# Substitutions in a nanobody against a HicB-like antitoxin

The target was a bacterial HicB-like antitoxin domain protein: MKIEYPAIFDPADEGGYTITFSDFPEAISEGDTIEEANYNAIEVLDLTLKSRMEDNEIIPLPHSESGGNVHMIAPDVNIQAALLVKLNRGDRKFSDLARTLGTSWPAVSRLEDPKHWPSLRQLDKIAAALGKRLVLSLE

The starting binder was a 116-residue nanobody (VHH): QLQLVESGGGLVQAGGSLRLSCTASGSTLWMGWFRQGPGKEREFVAVILVKSGETYYVDSVKGRFTISRDNAKNTLYLQMNSLKSEDTAVYYCAAISKDDLRRRYWGKGTRVTVSS

Backbone model:
């Protein structure tokens, strides 16, 4: 699973771009240049995901989309890590994963906190407990 | 520290109108409205982009609600027409500061009750 969401960068009448996300109606921003639009798209996506996760709102599954104005946006790595755990855990209980890992359920639940920065060892262990393999890349 | 102060909530009959206001203490990139109905999760209602003036709405309010901004007063408005009982909620002003894109700021909320 790759944590990224499609954004639409539409040219604005006054110049620059308007940024929207089909998966997150509240994730709307703008930028004067393509570079600023990319930066602002990441920031508004980060804010939206943090807010939804803090309020236990639904997070749509990541998906790919193509199109002339489509830009695939990944949130900051701490949010990516939290969402990888959250979306692969699904309906499993934290207590069940904690038992498998030999740790407490609060320690497991903190891996879904978007403000938490887990170690690579923690991510590797939770991925194995979920029956998954952690794969890292630079793009 | 952006501060947001809402006003204009109240009791209104179905089919009626109400205008909400939100005054911001500083520069914003984005201003918008969210609402939380009884026993429901908070949901997005509308947003205005401060630079372009572009507006976006959740589908359930399109054609009934109008978001606008008075730049001179640094004030956001939500004109709510043709109100329905399902619009009953606490309405929250929200903003993203131009100076701190990492934080979304929230008002305390203003209650809107639509009676049948």
């Amino acid at each position: 699973m790759k944590i990224e969401y499609p954004a639409i960068f539409d040219p604005a009448d006054e110049g620059g771009y308007t940024i929207t996300f089909s998966d997150f109606p509240e994730a709307i921003s703008e930028g004067d240049t393509i570079e600023e639009a990319n930066y602002n798209a990441i920031e508004v996506l980060d804010l939206t995901l943090k807010s939804r996760m803090e309020d236990n709102e639904i997070i749509p599954l990541p998906h790919s989309e193509s199109g002339g104005n489509v830009h695939m946006i990944a949130p900051d790595v701490n949010i990516q890590a939290a969402l990888l755990v959250k979306l692969n855990r699904g309906d499993r209980k934290f207590s069940d994963l904690a038992r498998t890992l030999g740790t407490s359920w609060p320690a497991v639940s903190r891996l879904e906190d978007p403000k938490h920065w887990p170690s690579l060892r923690q991510l590797d262990k939770i991925a194995a407990a979920l029956g998954k393999r952690l794969v890292l890349s630079l793009e | 520290q952006l501060q947001l102060v809402e006003s204009g909530g109240g009791l209104v009959q179905a089919g009626g109108s109400l205008r909400l206001s939100c005054t911001a203490s500083g520069s914003t990139l984005w201003m918008g409205w969210f609402r939380q109905g009884p026993g429901k999760e908070r949901e997005f209602v509308a947003v205005i982009l401060v630079k372009s003036g572009e507006t976006y709405y959740v589908d359930s309010v399109k054609g009934r609600f109008t978001i606008s901004r008075d730049n001179a007063k640094n004030t956001l408005y939500l004109q709510m027409n043709s109100l329905k009982s399902e619009d009953t909620a606490v309405y929250y002003c929200a903003a993203i500061s131009k100076d701190d894109l990492r934080r979304r700021y929230w008002g305390k909320g203003t209650r809107v009750t639509v009676s049948s």

Numbering is sequential along each chain, with no antibody scheme applied. All structures and outcomes here came from computational prediction, and none was measured.

The site centred on target strand Ile28 to Glu30, where binder Val47, Leu49 and Tyr56 covered Ile28 and binder Trp30 hydrogen-bonded to its backbone. Binder Phe34 and Phe44 lay against target loop residue Glu26, while binder Ile96 met Leu47 on a target helix.

## Design 1: Arg102 to Asn and Arg104 to Leu

Changing Arg102 to Asn and Arg104 to Leu sharply decreased predicted affinity. Arg102 had only grazed target Glu43 and Leu47, while Arg104 had hydrogen-bonded to target Thr48. The variant could not be placed reliably. Losing two positive charges near an acidic surface may have hurt, but their effects were inseparable.

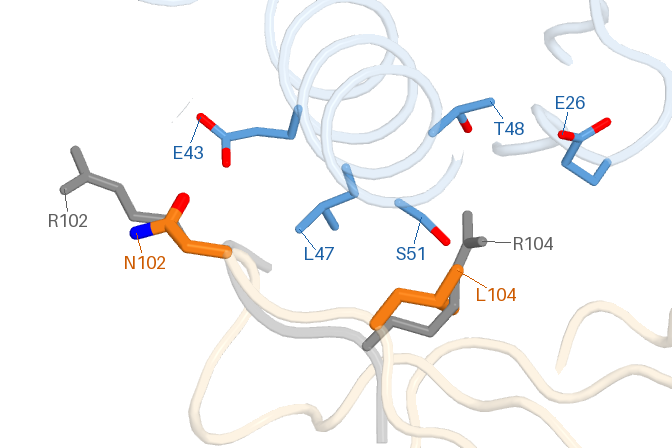
Arg102 to Asn and Arg104 to Leu (old side chains gray, new orange), with target Glu43, Leu47 and Thr48 in blue. Throughout, dashed lines are the polar contacts of just the one model drawn; the discussion ignores those that don't recur across predictions.

## Design 2: Arg103 to Met

The predicted effect of Arg103 to Met was strongly negative. The arginine had merely brushed target Leu47, yet methionine left the binding mode uncertain. The contacts did not explain this.

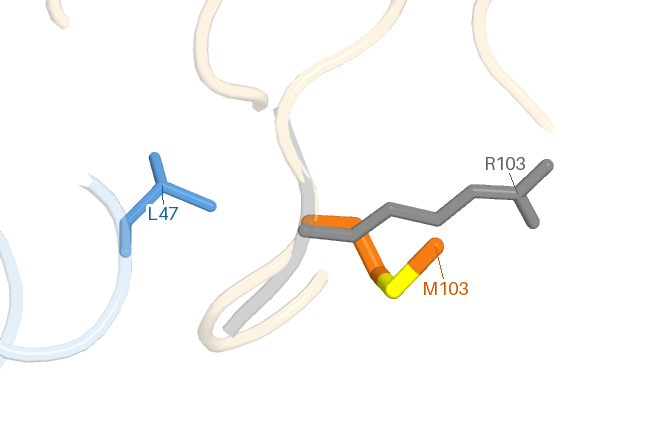
Arg103 to Met beside target Leu47.

## Design 3: Arg103 to Glu

Arg103 to Glu left predicted affinity about the same and was not kept. Glutamate skimmed target Leu47 as arginine had, and binder Lys51 gained packing against target Asp32. Given the methionine result, polarity may have mattered more here than the sign of the charge.

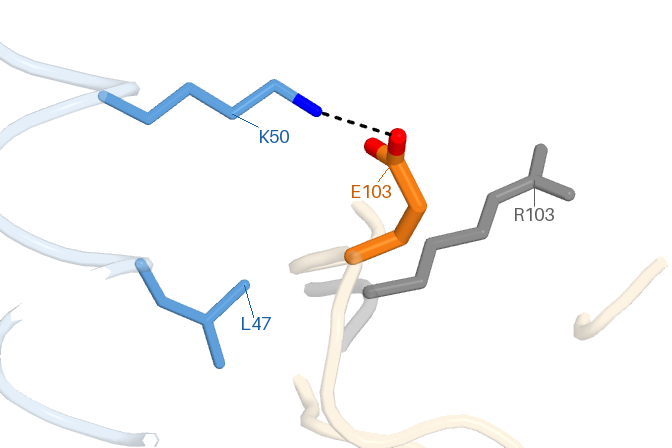
Arg103 to Glu with target Leu47 and Lys50.

## Design 4: Leu29 to Phe

Leu29 to Phe increased predicted affinity, and this design became the parent sequence. Leucine had scarcely reached target Ser29 and Glu30, whereas phenylalanine packed against Glu30, plausibly because its broad ring could cover the glutamate's aliphatic stem. Elsewhere, binder Phe44 gained contact with target Ile28, and binder Arg104 traded its hydrogen bond to target Thr48 for packing against Leu47.

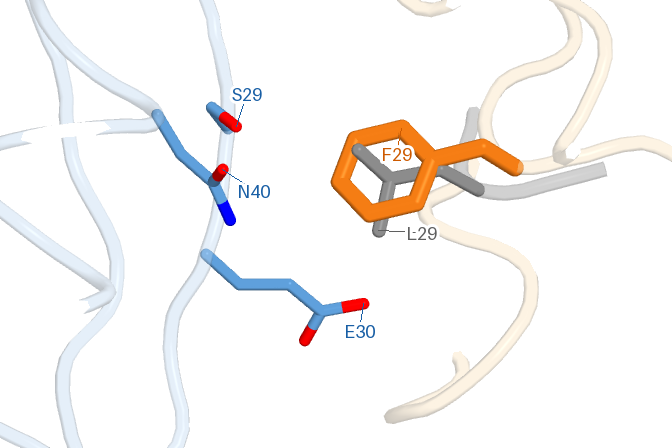
Leu29 to Phe near target Ser29, Glu30 and Asn40.

## Design 5: Phe29 to Thr

With Phe29 to Thr, predicted affinity fell steeply. The ring that had rested on target Glu30 was gone, and no dependable pose emerged. A short, branched threonine probably could not cover the same surface.

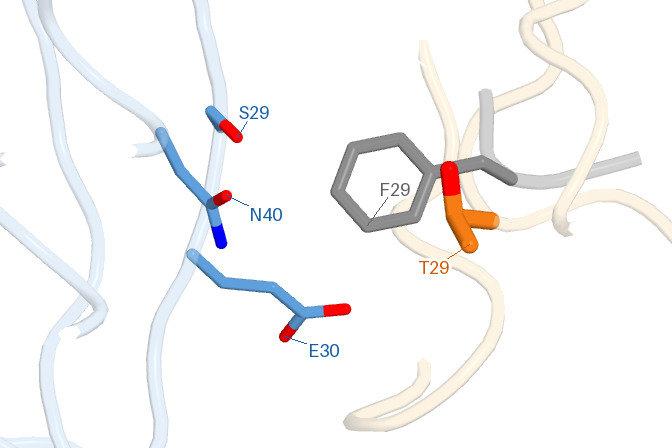
Phe29 to Thr near target Ser29, Glu30 and Asn40.

## Design 6: Phe29 to Leu and Arg104 to Ser

Pairing Phe29 to Leu with Arg104 to Ser had a large negative predicted effect. The old side chains had packed against target Glu30 and Leu47, respectively, and the new complex was uncertain. Since this design differed from the starting nanobody only by Ser104, losing that arginine probably added to the cost of losing the ring.

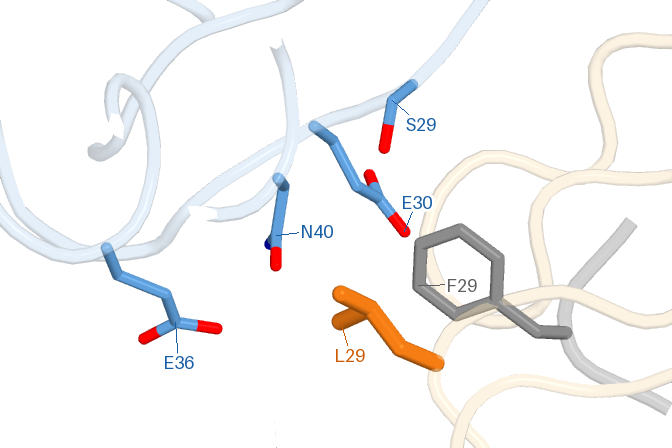
Phe29 to Leu with target Ser29, Glu30, Glu36 and Asn40.

## Design 7: Glu54 to Lys

The predicted effect of Glu54 to Lys was positive, so Lys54 joined Phe29 in the parent sequence. Glutamate had hardly met target Thr18, but lysine packed against it and formed a hydrogen bond. Binder Phe29 also gained contact with target Ser29, and binder Leu101 with target Glu43. Lysine's longer reach and positive charge may both have suited this acidic site.

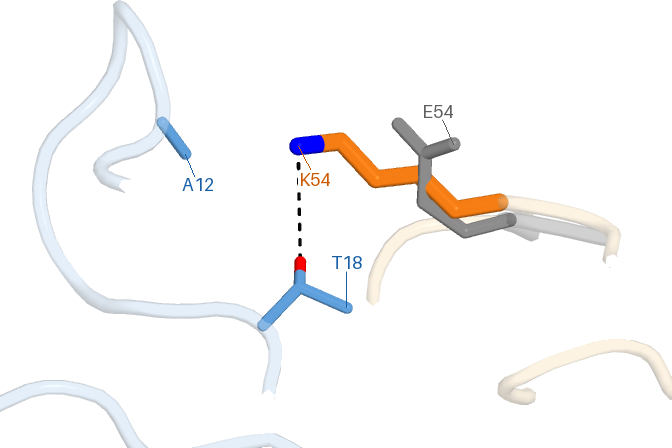
Glu54 to Lys beside target Ala12 and Thr18.

## Design 8: Arg102 to Ser

Arg102 to Ser greatly decreased predicted affinity. In the parent sequence, Arg102 by now lay against target Glu43 and formed salt bridges with Glu43, Asp46 and Asp76. Serine made only glancing contacts elsewhere, presumably being too short and lacking the charge to hold that cluster. Binder Phe29 also lost its strand packing, and binder Arg42 its salt bridge to target Asp55.

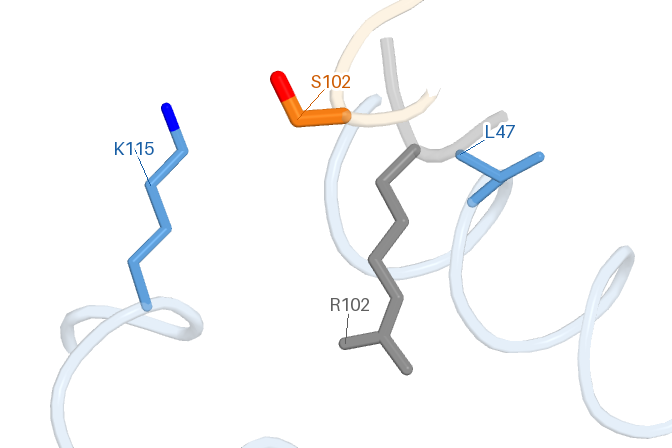
Arg102 to Ser near target Leu47 and Lys115, with the old binder overlaid on the new pose.

## Design 9: Arg102 to Ser and Arg104 to Tyr

Predicted affinity decreased when Arg102 to Ser was combined with Arg104 to Tyr. The salt bridges at 102 gave way to a backbone hydrogen bond with target Lys50, and binder Leu101 lost its packing against target Glu43. Tyr104 kept the contact with target Leu47 and added Ser51, which may explain why the drop was smaller than with Ser102 alone.

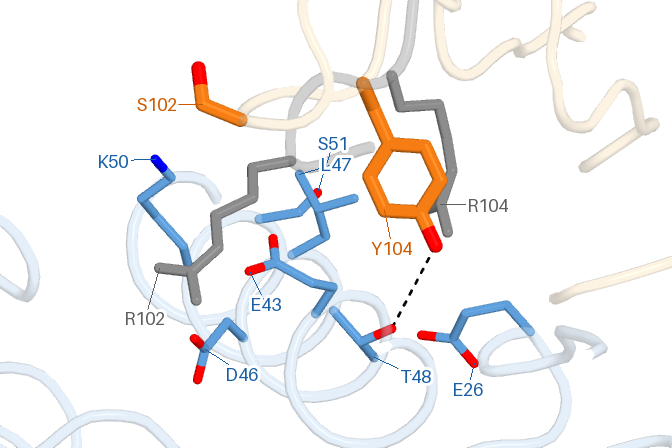
Arg102 to Ser and Arg104 to Tyr among target Glu43, Asp46, Leu47, Lys50 and Ser51.

## Design 10: Trp30 to Arg and Ser52 to Asp

Together, Trp30 to Arg and Ser52 to Asp had a strongly negative predicted effect. Trp30 had hydrogen-bonded to the backbone of target Ile28, and Ser52 to target Glu30. The variant had no trustworthy pose. Aspartate may have repelled Glu30, although the new arginine could also have been responsible.

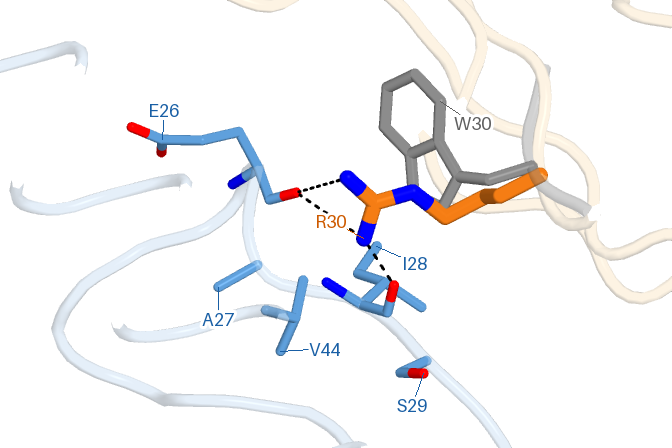
Trp30 to Arg near target Glu26, Ile28, Ser29 and Val44.

## Design 11: Trp30 to Gln and Arg102 to Ser

Trp30 to Gln with Arg102 to Ser decreased predicted affinity. Glutamine preserved the bond to the target Ile28 backbone, but serine lost the salt bridges and only grazed target Lys50. Binder Phe29 lost its packing, while binder Arg104 engaged target Glu26 and binder Arg42 paired with target Glu57. The loss was milder than with Ser102 alone, suggesting that Gln30 partly compensated.

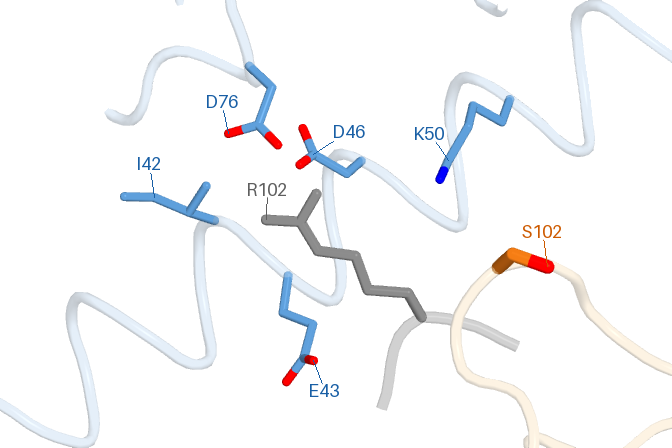
Arg102 to Ser with target Glu43, Asp46, Lys50 and Asp76.

## Design 12: Phe29 to Asp and Arg103 to Trp

A large decrease in predicted affinity followed Phe29 to Asp and Arg103 to Trp. Phe29 had covered target Ser29 and Glu30, whereas Arg103 had little contact with target Leu47. Neither replacement could be positioned with confidence. A carboxylate beside Glu30 and a bulky hydrophobic group at 103 were both plausible causes.

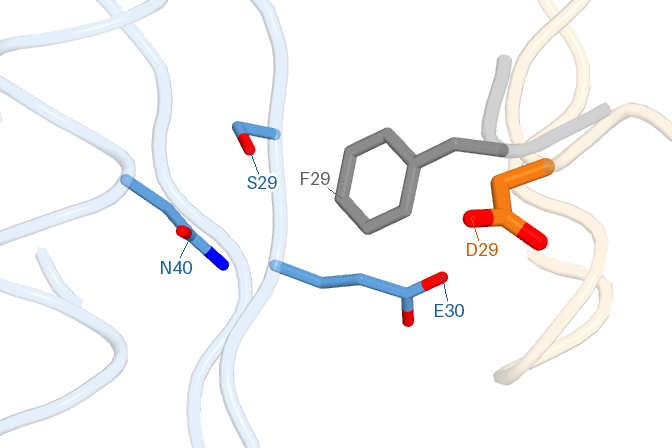
Phe29 to Asp near target Ser29, Glu30 and Asn40, with the variant overlaid on the earlier pose.

## Design 13: Leu101 to Tyr

For Leu101 to Tyr, the predicted effect was strongly negative. Tyrosine retained leucine's contact with target Glu43 and added a hydrogen bond to target Tyr39. However, binder Arg102 stopped packing against Glu43, and binder Phe29 lost its strand contacts. Accommodating the larger ring may have cost more than the new bond returned.

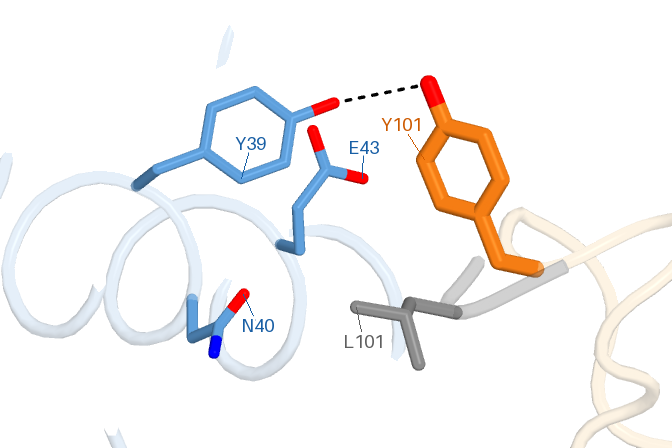
Leu101 to Tyr beside target Tyr39, Asn40 and Glu43.

## Design 14: Val47 to Ile

Predicted affinity was essentially unchanged by Val47 to Ile, so the parent sequence kept valine. Isoleucine maintained contact with target Ile28 and also reached Glu26. There seemed to be room for the extra carbon, but little to gain from it.

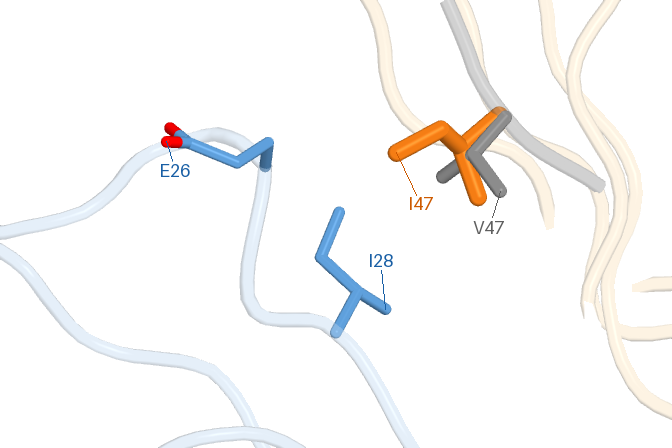
Val47 to Ile with target Glu26 and Ile28.

## Design 15: Trp30 to Gln and Arg103 to Glu

Combining Trp30 to Gln with Arg103 to Glu increased predicted affinity, and both were kept. Glutamine, like tryptophan, hydrogen-bonded to the target Ile28 backbone, and position 103 still only brushed target Leu47. Binder Arg104 gained a hydrogen bond to the target Glu26 backbone. That bond also appeared in design 11, so the smaller Gln30 may have made room for it, but neither substitution was tested alone in this parent sequence.

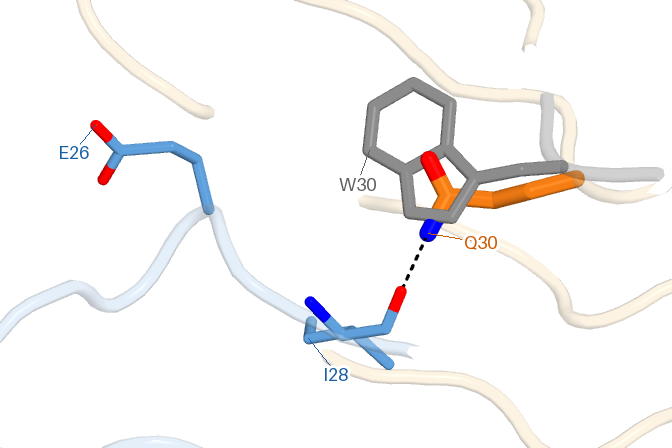
Trp30 to Gln beside target Glu26 and Ile28.

## The resulting nanobody

Design 15 was the best overall: QLQLVESGGGLVQAGGSLRLSCTASGSTFQMGWFRQGPGKEREFVAVILVKSGKTYYVDSVKGRFTISRDNAKNTLYLQMNSLKSEDTAVYYCAAISKDDLRERYWGKGTRVTVSS

It carried Leu29 to Phe, Trp30 to Gln, Glu54 to Lys and Arg103 to Glu. Its predicted affinity was far above that of the starting nanobody, and its interface was modelled with confidence.

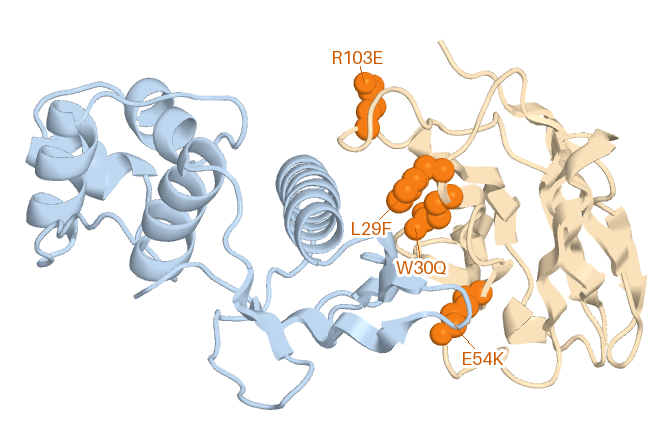
The final complex, with the target pale blue, the binder pale orange and the substituted side chains as orange spheres.

## What this target wanted from a binder

Along the target strand, the predictions favored phenylalanine at binder position 29, a neutral hydrogen-bonding side chain such as glutamine at 30, and lysine at 54 near target Thr18. The best design also retained hydrophobic cover of target Ile28 from binder positions 44, 47, 49 and 56, though only 47 was varied.

On the helical side, they favored Arg102 against target Glu43, Asp46 and Asp76, with leucine at 101 and a large side chain such as arginine at 104. Position 103 accepted either arginine or glutamate.

They disfavored small polar residues at 29, serine at 102, tyrosine at 101 and methionine at 103. Arg30, Asp52 and Trp103 were also suspect, although each appeared only alongside another substitution.